# Mutations at an antibody interface with nucleoside-diphosphate kinase

The target is nucleoside-diphosphate kinase from *Aphidius gifuensis*; the sequence may be one domain of it.

Target sequence: MAENGKMTVSENNNKEKTLIMVKPDGVQRGLVGKIIQRYEEKGFKLVAIKMVWPTEELVKKHYAYHSEQPFFPALVKYICSGPVVAMVWEGFNAVKTGRIMLGTHTDFAPGTIRGDFCAHQIEKNITHGSHDLEAAKMEIKLWFSDKEIMNWTSWAEKWIYQ

Starting antibody, heavy and light variable domains, each numbered sequentially: VH: QVQLVQSGAEVKKPGASVKLSCKASGYTSKNSSIHWVRQAPGQSLEWLGWINLDNGTTQYSQKFQDRVTITRDTSARTSYMELSSLRSGDTAVYFCARTEFPNSNNLKDYWGKGTLVTVSS VL: DIQMTQSPDSLAVSLGERATINCKSSQSLLDDESKKDLLAWYQQKPGQPPKVLIYWASNRASGVPDRFSASGSGTDFTLTISSLQAADVAVYYCHQALPNLRTFGQGTKVEIK

Here is the predicted structure of the unmutated complex.
């Protein structure tokens, strides 16, 4: 690998992946295309996508960190209530940026996915994004096999990162 | 009532491993998670990780993930925590704990008495 | 990791008076799925394991007396003992339970003045 004096882990992280999922309410509201558009507009590369009706087992593993909470059964029921669209997006700082785009930490600010598409203070928030890099690795492996992750090169890459 | 019974004190040399146990006795709820937490003398509490006893799902502290392994024996209702490559800074009391919500607005926790691990040359 | 900073490190309060402990996190503890702040307060007496007092920032755990209350959201949280009793002498810890990041504050020792 070629070295230069400015190279850092963050600059080499154009291949970072995150899981973005459209929850059952987002699917029922017809928001899948709009959410895909937001991530493509930001310059992220889609490397996996599928629509699935998740099982209880899958959802319990996905939200295992909440398993001792009293809201956990309701959370599992909600995510199992209909089809979801699971996606893997690749790009620079994809985990952190992917979550910022959702908007919860800015109180659903206008311009964020939840700010533009959720009524303020609702429980059903249409999307999921991986919380951190370790969560992203685990979640991607849980929802997708290695064969389902596409390793393709976008010809637009030098226009996005230059 | 739920009790968490922990294994006895251990003395280890640097570089060794230790494996501690935590057995849940009494009635257990459907939320069967065990947390491992340690406390060095005069120091704060440090979370190491947890395991779901029913399905084996684990989560580890970033600080300890390279050295800690948490496992279970479902028939014995027991969790095990193994810490490898011990160093003097690992001297601490190691607790296991679980929480449950007997109803949706009442949290209750249970803690073991703790196991002292001493790491000295 | 999320840094949890408590203040003060120690506190001496006369019997029957109010004790106030603050906890600040380096980032928001608001959980996306529950919309609750995943912040708990623990009490630990000498020679004993910890005991939960407060969960979800403001909810008292089972069996915890009314003199214990807590408030706060996001990054700033407060535990209050409205009328300190001798049984309340302990070290108090805040604890955050966000996914994959679980840390405790450094502790606040509460003593009788």
């Amino acid at each position: 690998m070629a070295e230069n004096g400015k190279m850092t882990v963050s600059e080499n992280n154009n291949k970072e992946k995150t899981l973005i999922m459209v929850k059952p309410d987002g699917v029922q509201r017809g928001l899948v295309g709009k959410i895909i558009q937001r991530y493509e507009e930001k310059g992220f590369k889609l490397v996996a996508i599928k629509m699935v009706w998740p099982t209880e087992e899958l959802v319990k593993k996905h939200y295992a960190y909440h398993s001792e909470q009293p809201f956990f059964p309701a959370l599992v029921k909600y995510i199992c209530s209909g089809p979801v669209v699971a996606m893997v997006w690749e790009g620079f700082n994809a985990v952190k940026t992917g979550r910022i785009m959702l908007g919860t930490h800015t109180d659903f600010a206008p311009g964020t996915i939840r700010g533009d598409f959720c009524a303020h203070q609702i429980e059903k928030n249409i999307t999921h994004g991986s919380h951190d890099l370790e969560a992203a690795k685990m979640e991607i492996k849980l929802w997708f096999s290695d064969k389902e992750i596409m390793n393709w090169t976008s010809w637009a890459e030098k226009w996005i990162y230059q | 009532q739920v009790q968490l019974v922990q294994s006895g004190a251990e003395v280890k040399k640097p570089g060794a491993s230790v494996k501690l146990s935590c057995k849940a006795s009494g009635y257990t709820s459907k939320n069967s998670s065990i947390h491992w937490v340690r406390q060095a003398p005069g120091q704060s509490l440090e979370w190491l990780g947890w395991i779901n006893l029913d399905n084996g799902t684990t989560q580890y502290s970033q600080k300890f993930q390279d050295r800690v392994t948490i496992t279970r024996d479902t028939s014995a209702r027991t969790s095990y925590m193994e810490l490898s490559s011990l160093r003097s800074g690992d001297t601490a009391v190691y607790f296991c704990a679980r929480t449950e919500f007997p109803n949706s607005n009442n949290l209750k926790d249970y803690w073991g008495k703790g196991t002292l691990v001493t790491v000295s040359s | 990791d999320i840094q949890m900073t408590q203040s003060p490190d120690s506190l001496a309060v006369s019997l029957g008076e109010r004790a106030t402990i603050n906890c600040k996190s380096s980032q928001s503890l608001l959980d996306d799925e529950s919309k609750k702040d995943l912040l708990a307060w623990y009490q630990q007496k000498p020679g004993q394991p910890p005991k939960v007092l407060i969960y979800w920032a403001s909810n008292r755990a089972s069996g915890v007396p009314d003199r214990f209350s807590a408030s706060g959201s996001g990054t700033d949280f407060t535990l209050t003992i409205s009328s300190l009793q001798a049984a309340d002498v302990a070290v108090y810890y805040c604890h955050q339970a966000l996914p994959n990041l679980r840390t405790f504050g450094q502790g606040t020792k509460v003593e009788i003045k």

Structures and binding outcomes here are all computed, not measured.

## 1. Heavy-chain Ser33 and light-chain Asp32

This candidate puts threonine in place of heavy-chain Ser33 (CDR-H1) and histidine in place of light-chain Asp32 (CDR-L1). Computed binding goes down, so the template stays as it is. In the template, Asp32 forms salt bridges with target Arg99 and Arg114 and hydrogen-bonds to target Thr104. His32 keeps only a hydrogen bond to Arg114 and packing on Arg99 and Thr104. Thr33 gains a hydrogen bond to target Ser67. The likely problem is losing a full negative charge opposite two arginines.

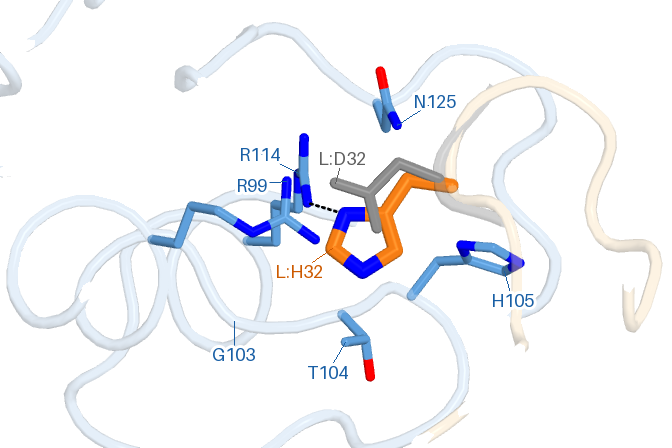
Histidine in place of light-chain Asp32, with the old side chain gray, the new one orange and target residues including Arg99, Thr104 and Arg114 blue. These views use one predicted model apiece and draw its polar contacts as dashes; only those that persist from model to model count as bonds in the text.

## 2. Heavy-chain Trp50 and light-chain Leu98

Here serine replaces heavy-chain Trp50 (CDR-H2) and asparagine replaces light-chain Leu98 (CDR-L3). The pair is predicted to be tolerated, with computed binding about level; the template is kept. Trp50 packs on target Ala64, while Ser50 reaches nothing steadily. Leu98 packs on target His131, which Asn98 only grazes. Asp32 also loses its salt bridge with Arg99. These losses would suggest a weaker interface, so the contacts don't explain the level result.

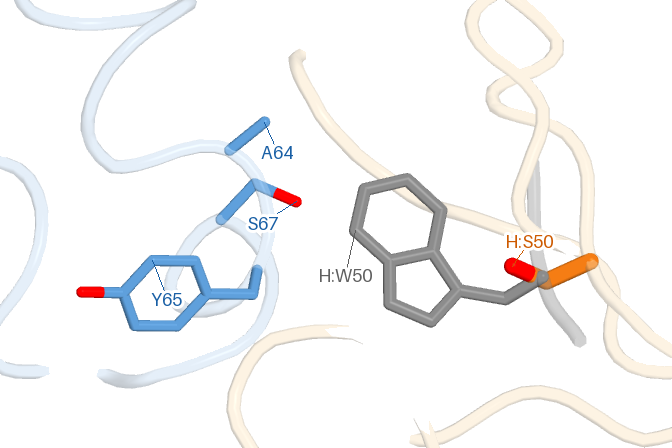
Serine in place of heavy-chain Trp50, near target Ala64, Tyr65 and Ser67.

## 3. Heavy-chain Ser104 and light-chain Leu30, Asp32 and Arg102

Four mutations come together: tyrosine in place of heavy-chain Ser104 (CDR-H3), and in the light chain tyrosine in place of Leu30, isoleucine in place of Asp32 and serine in place of Arg102 (CDR-L3). The combination is predicted to be severely damaging, and the template stands. The model finds no reliable placement for this candidate, so new contacts can't be read. In the template, Asp32 pairs with target Arg99 and Arg114, and Arg102 hydrogen-bonds to the backbone of target Tyr65. Uncharged Ile32 cannot form those salt bridges, which may contribute, but no single mutation can be blamed.

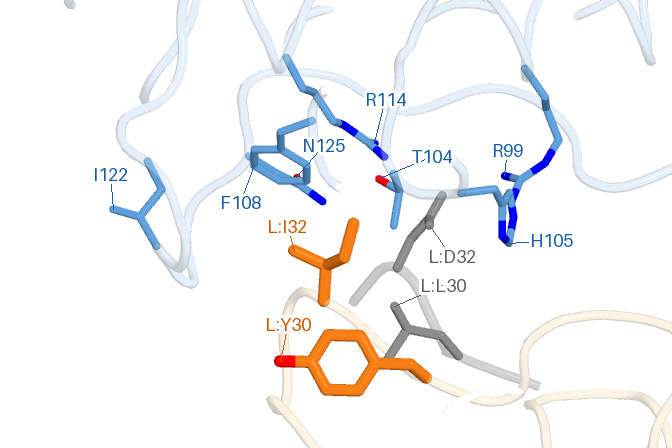
Isoleucine in place of light-chain Asp32 and tyrosine in place of Leu30, laid onto the earlier pose near target Arg99, Thr104 and Arg114.

## 4. Heavy-chain Ser104 and light-chain Lys35

Threonine replaces heavy-chain Ser104 and asparagine replaces light-chain Lys35 (CDR-L1). The modelled interface improves, and both mutations enter the template. The contacts offer little explanation. Residue 104 lightly touches target Pro70 before and after, while Lys35 gives up its packing on target Ile122 and Asn35 makes only slight contact with Gln121.

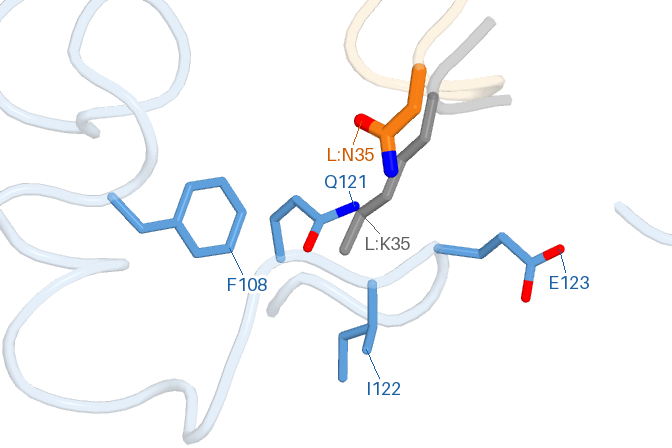
Asparagine in place of light-chain Lys35, near target Gln121, Ile122 and Glu123.

## 5. Light-chain Glu33 and Leu98

Leucine takes the place of light-chain Glu33 (CDR-L1), and threonine that of Leu98. Computed binding goes down sharply; neither mutation is kept. Glu33 forms a salt bridge with target Lys23 and a hydrogen bond to target Tyr63. Leu33 still packs on Tyr63, His66 and Leu75, but both polar links vanish. Thr98 loses the packing on His131. The missing charge opposite Lys23 is a plausible cause, though the mutations were not separated.

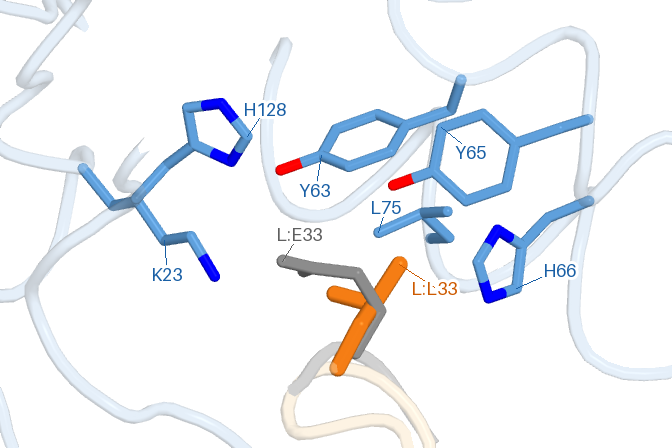
Leucine in place of light-chain Glu33, near target Lys23, Tyr63, His66 and Leu75.

## 6. Heavy-chain Asn52 and light-chain Asn100

This candidate has valine in place of heavy-chain Asn52 (CDR-H2) and arginine in place of light-chain Asn100 (CDR-L3). The modelled interaction gets stronger, and both mutations carry forward. Asn52 lightly touches target Ser67, whereas Val52 packs on Ala64. Asn100 has only slight contact with Glu134 and Ala135; Arg100 packs on both and forms a salt bridge with target Asp132. Larger side chains covering more of the surface probably help, but the two contributions can't be divided.

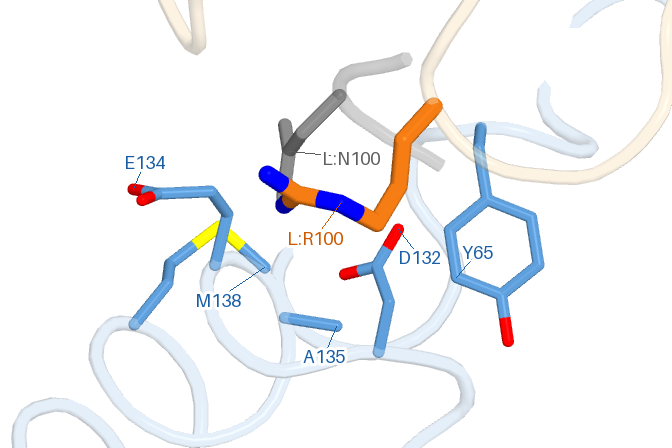
Arginine in place of light-chain Asn100, near target Asp132, Glu134 and Ala135.

## 7. Heavy-chain Trp50 and light-chain Asp32, Ser34 and Leu98

Isoleucine replaces heavy-chain Trp50; in the light chain, leucine replaces Asp32, isoleucine replaces Ser34 (CDR-L1) and asparagine replaces Leu98. The modelled interface deteriorates badly, leaving the template unchanged. Trp50 packs on target Ala64, Tyr65 and Glu68, but Ile50 only brushes Glu68. Leu32 packs on Thr104 and His105 without the salt bridges to Arg99 and Arg114. Ile34 still packs on Phe71, as Ser34 does. Losing the charge at position 32 probably matters, but four mutations share the result.

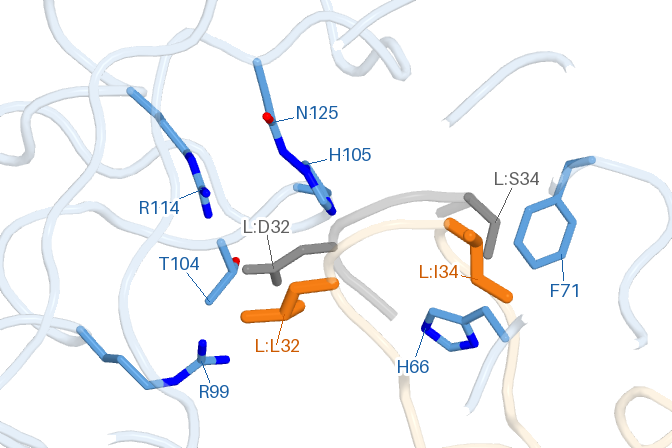
Leucine in place of light-chain Asp32 and isoleucine in place of Ser34, near target Phe71, Arg99 and Arg114.

## 8. Heavy-chain Asn31, Asp54 and Phe101, and light-chain Asp31

The heavy chain takes aspartate in place of Asn31 (CDR-H1), glycine in place of Asp54 (CDR-H2) and tryptophan in place of Phe101 (CDR-H3); the light chain takes serine in place of Asp31 (CDR-L1). Together they are predicted to be damaging, and none is kept. Heavy-chain Asp31 gains a salt bridge with target Lys60. Trp101 still packs on Gln69 and Pro70 and adds a hydrogen bond to the backbone of Glu68. Light-chain Ser31 keeps the hydrogen bond to His66. Elsewhere, light-chain Glu33 loses its salt bridge with Lys23, which may outweigh these gains.

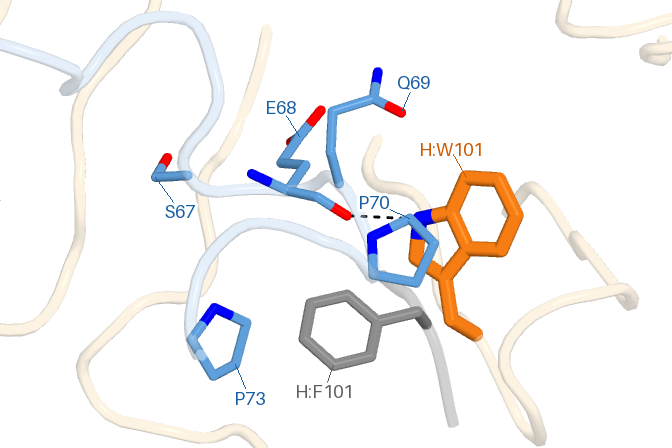
Tryptophan in place of heavy-chain Phe101, near target Glu68, Gln69 and Pro70.

## 9. Heavy-chain Ser33 and light-chain Arg100

Asparagine replaces heavy-chain Ser33 and tyrosine replaces light-chain Arg100. Computed binding barely moves, and the template is retained. Asn33 swaps packing on target Glu68 for a hydrogen bond to Ser67. Tyr100 gives up the salt bridge with Asp132 and the packing on Glu134, but still packs on Ala135. A large aromatic side chain can perhaps stand in for arginine here, unless Asn33 masks a loss.

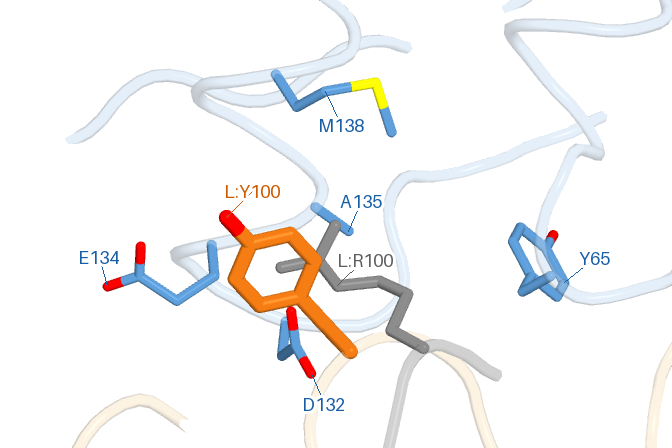
Tyrosine in place of light-chain Arg100, near target Asp132, Glu134 and Ala135.

## 10. Light-chain Ser34 and Asn35

Glycine takes the place of light-chain Ser34, and lysine returns in place of Asn35. Computed binding goes down, so both are dropped. Ser34 packs on target Phe71, which Gly34 scarcely meets. Asn35 hydrogen-bonds to the backbone of target Ile122, while Lys35 packs on that residue instead. Glycine's lack of a side chain may account for part of the loss. Arg100 gains a salt bridge with Glu139, without rescuing the prediction.

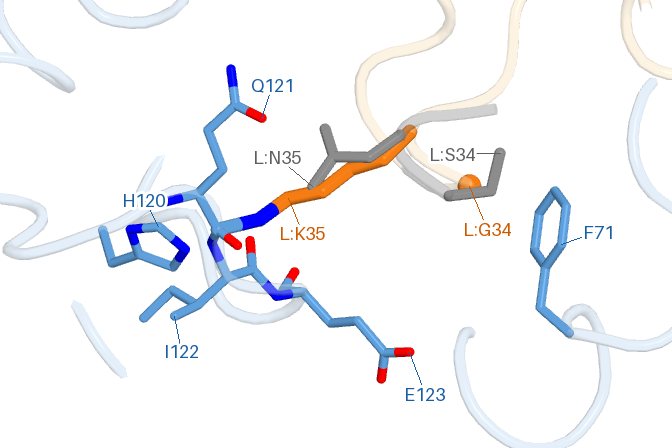
Lysine in place of light-chain Asn35 and glycine in place of Ser34, near target Phe71, Gln121 and Ile122.

## 11. Heavy-chain Trp50 and light-chain Asp32

Arginine replaces heavy-chain Trp50, and lysine replaces light-chain Asp32. The modelled interaction gets far weaker, and the template remains. No trustworthy pose emerges, so only the old contacts are known: Trp50 on target Ala64, Tyr65 and Glu68, and Asp32 paired with Arg99 and Arg114. Lysine would place positive charge where two arginines already sit, a likely source of repulsion.

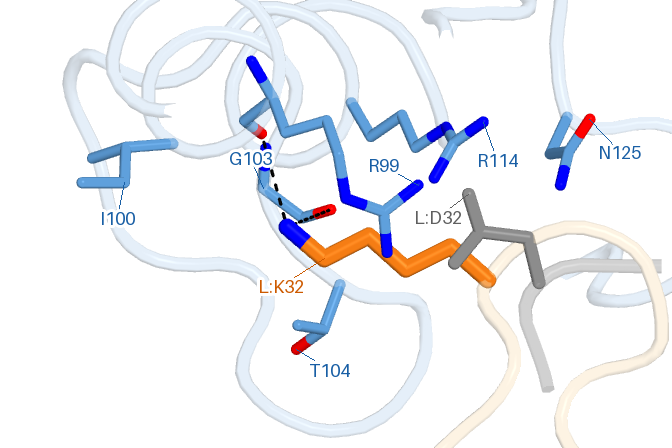
Lysine in place of light-chain Asp32, near target Arg99, Thr104 and Arg114.

## 12. Heavy-chain His35 and Val52, and light-chain Leu38 and Arg100

Arginine replaces heavy-chain His35 (CDR-H1) and leucine replaces Val52; in the light chain, asparagine replaces Leu38 (CDR-L1) and histidine replaces Arg100. The group is predicted to be strongly damaging, and the template stays put. Arg35 turns a hydrogen bond with target Glu68 into a salt bridge, and Asn38 gains a hydrogen bond to Gln69. Leu52 moves from Ala64 to Lys60. His100 packs on Ala135 and Met138 but loses the salt bridge with Asp132. These contacts don't account for so large a drop.

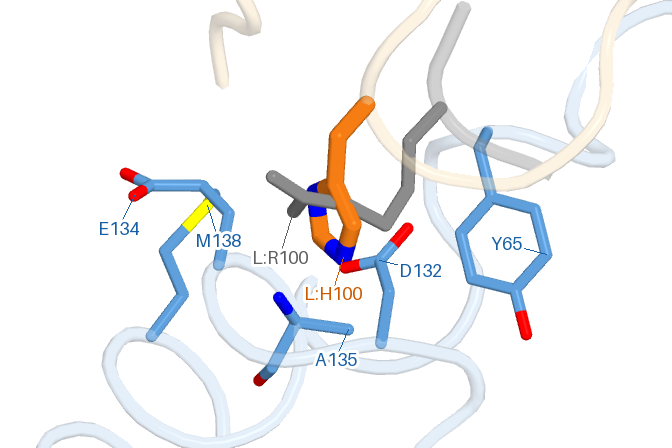
Histidine in place of light-chain Arg100, near target Asp132, Ala135 and Met138.

## 13. Heavy-chain Ser33, Thr57 and Thr104, and light-chain Leu30

The heavy chain takes lysine in place of Ser33, valine in place of Thr57 (CDR-H2) and serine in place of Thr104, while the light chain takes valine in place of Leu30 (CDR-L1). The set is predicted to be advantageous, and all four mutations join the template. Lys33 hydrogen-bonds to the backbone of target Ala64 and Tyr65 and forms a salt bridge with Glu68. Val57 packs on Lys61 as well as Ala64. Val30 packs on His105 and Thr106, and its backbone hydrogen-bonds to His105. Ser104 touches Pro70 as lightly as Thr104 does. Lysine's long, polar side chain is a plausible contributor, but the gain belongs to the set.

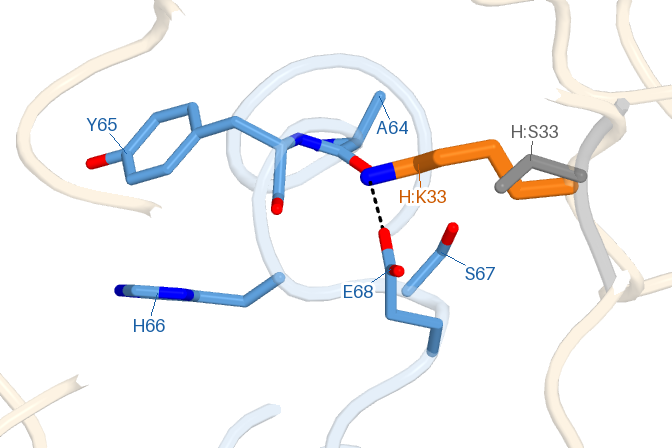
Lysine in place of heavy-chain Ser33, near target Ala64, Tyr65 and Glu68.

## 14. Light-chain Asp31, Leu38, Pro99 and Arg100

In the light chain, serine replaces Asp31, proline replaces Leu38, lysine replaces Pro99 (CDR-L3) and isoleucine replaces Arg100. Computed binding falls steeply, and none is kept. The whole pose shifts. Lys99 gains a salt bridge with target Asp132, but Ile100 keeps only Tyr65 and loses Ala135. Ser31 trades the hydrogen bond to His66 for a backbone one to His105. Heavy-chain Lys33 loses its links to Ala64, Tyr65 and Glu68. With the binder displaced, no one mutation can be singled out.

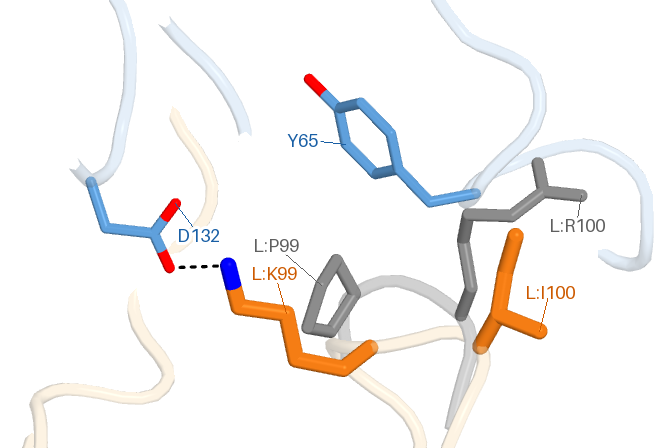
Isoleucine in place of light-chain Arg100 and lysine in place of Pro99, with the old binder laid onto the new pose near target Tyr65 and Asp132.

## 15. Heavy-chain Asn31 and Lys33

Aspartate replaces heavy-chain Asn31, and glutamine replaces Lys33. The modelled interface holds steady, and the template is unchanged. Asp31 forms a salt bridge with target Lys60, where Asn31 only packs. Gln33 loses the salt bridge with Glu68 but keeps the hydrogen bonds to the backbone of Ala64 and Tyr65. Those retained polar links may explain the tolerance, though Asp31 could also be compensating.

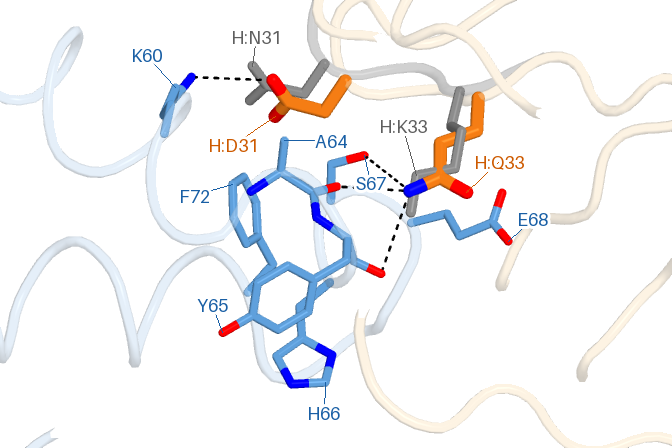
Glutamine in place of heavy-chain Lys33 and aspartate in place of Asn31, near target Lys60, Ala64, Tyr65 and Glu68.

## 16. Light-chain Ala97 and Leu98

Arginine replaces light-chain Ala97 (CDR-L3), and glycine replaces Leu98. Computed binding is essentially unchanged, so the template is kept. Neither original residue has a steady target contact; Arg97 merely skims target Glu68 and Gly98 touches nothing. Changes at such peripheral positions would be expected to matter little.

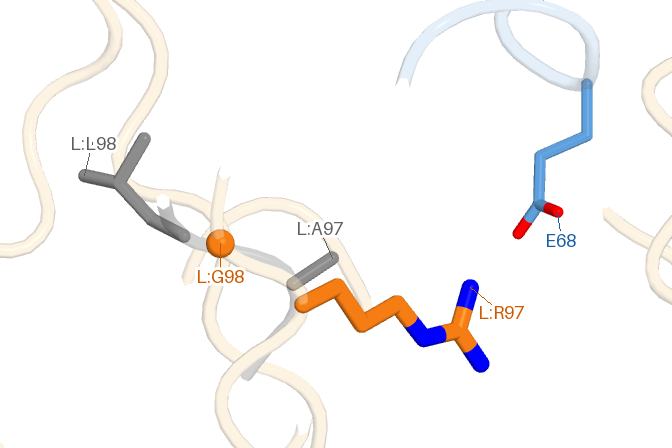
Arginine in place of light-chain Ala97 and glycine in place of Leu98, near target Glu68.

## 17. Heavy-chain Lys33 and Phe101

Tyrosine replaces both heavy-chain Lys33 and heavy-chain Phe101. The pair is predicted to be highly damaging, and the template stands. The pose shifts: Tyr33 barely meets target Ser67, losing the polar links to Ala64, Tyr65 and Glu68. Tyr101 packs on Glu68 rather than Gln69 and Pro70. His35 also loses its hydrogen bond to Glu68. Tyrosine probably cannot replace lysine's polar contacts at position 33, but the share due to Tyr101 is unknown.

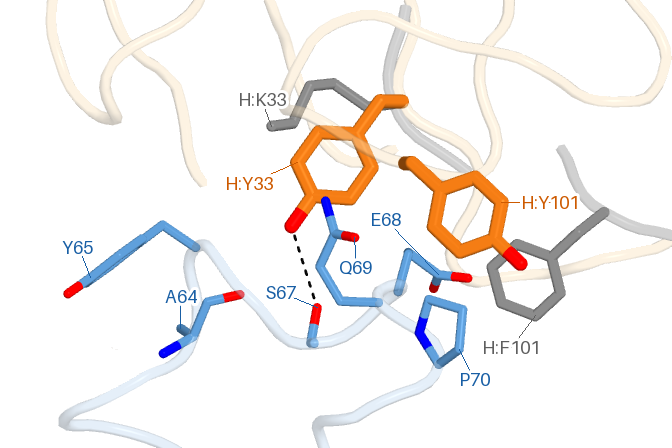
Tyrosine in place of heavy-chain Lys33 and Phe101, with the old binder laid onto the new pose near target Ala64, Tyr65, Glu68 and Pro70.

## Overall result

The best design is the candidate from trial 13, with computed binding far above the start. It differs by heavy-chain Lys33, Val52 and Val57 and light-chain Val30, Asn35 and Arg100.

Best design, heavy and light variable domains: VH: QVQLVQSGAEVKKPGASVKLSCKASGYTSKNSKIHWVRQAPGQSLEWLGWIVLDNGVTQYSQKFQDRVTITRDTSARTSYMELSSLRSGDTAVYFCARTEFPNSNNLKDYWGKGTLVTVSS VL: DIQMTQSPDSLAVSLGERATINCKSSQSLVDDESNKDLLAWYQQKPGQPPKVLIYWASNRASGVPDRFSASGSGTDFTLTISSLQAADVAVYYCHQALPRLRTFGQGTKVEIK

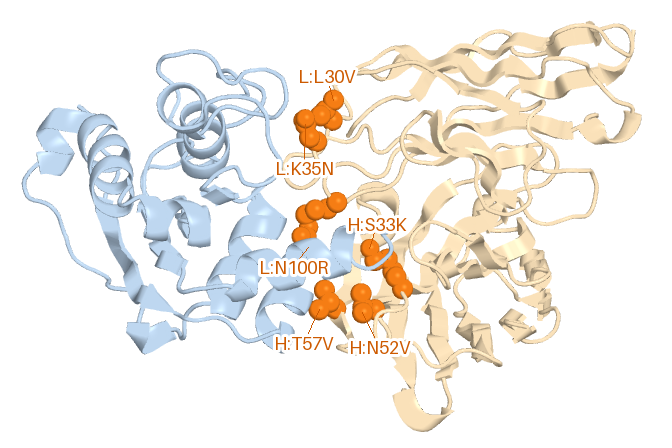
The whole final complex, with the target pale blue, the binder pale orange and the side chains that differ from the start shown as orange spheres.

## What this target wants from a binder

The predictions most consistently favor acidic side chains in CDR-L1. Light-chain Asp32 faces target Arg99 and Arg114, and every candidate replacing it does worse, though always alongside other mutations. Glu33 faces Lys23; its one replacement does much worse, and the accompanying change at Leu98 looks an unlikely culprit, since other changes there are tolerated.

At heavy-chain position 33, the predictions favor a long polar side chain that reaches the backbone of Ala64 and Tyr65: lysine or glutamine, rather than tyrosine. At light-chain position 100, arginine or tyrosine seems to suit the surface around Ala135, while histidine and isoleucine appear only in losing groups. Asparagine looks preferable to lysine at light-chain position 35, for reasons the contacts leave unclear.

Heavy-chain Phe101, packed on Gln69 and Pro70, is best kept, as both aromatic substitutes appear in weaker candidates. Trp50 is less certain: serine is tolerated, while isoleucine and arginine fail only alongside the loss of Asp32. Above all, the predictions advise against placing neutral or positive side chains opposite the target's arginines.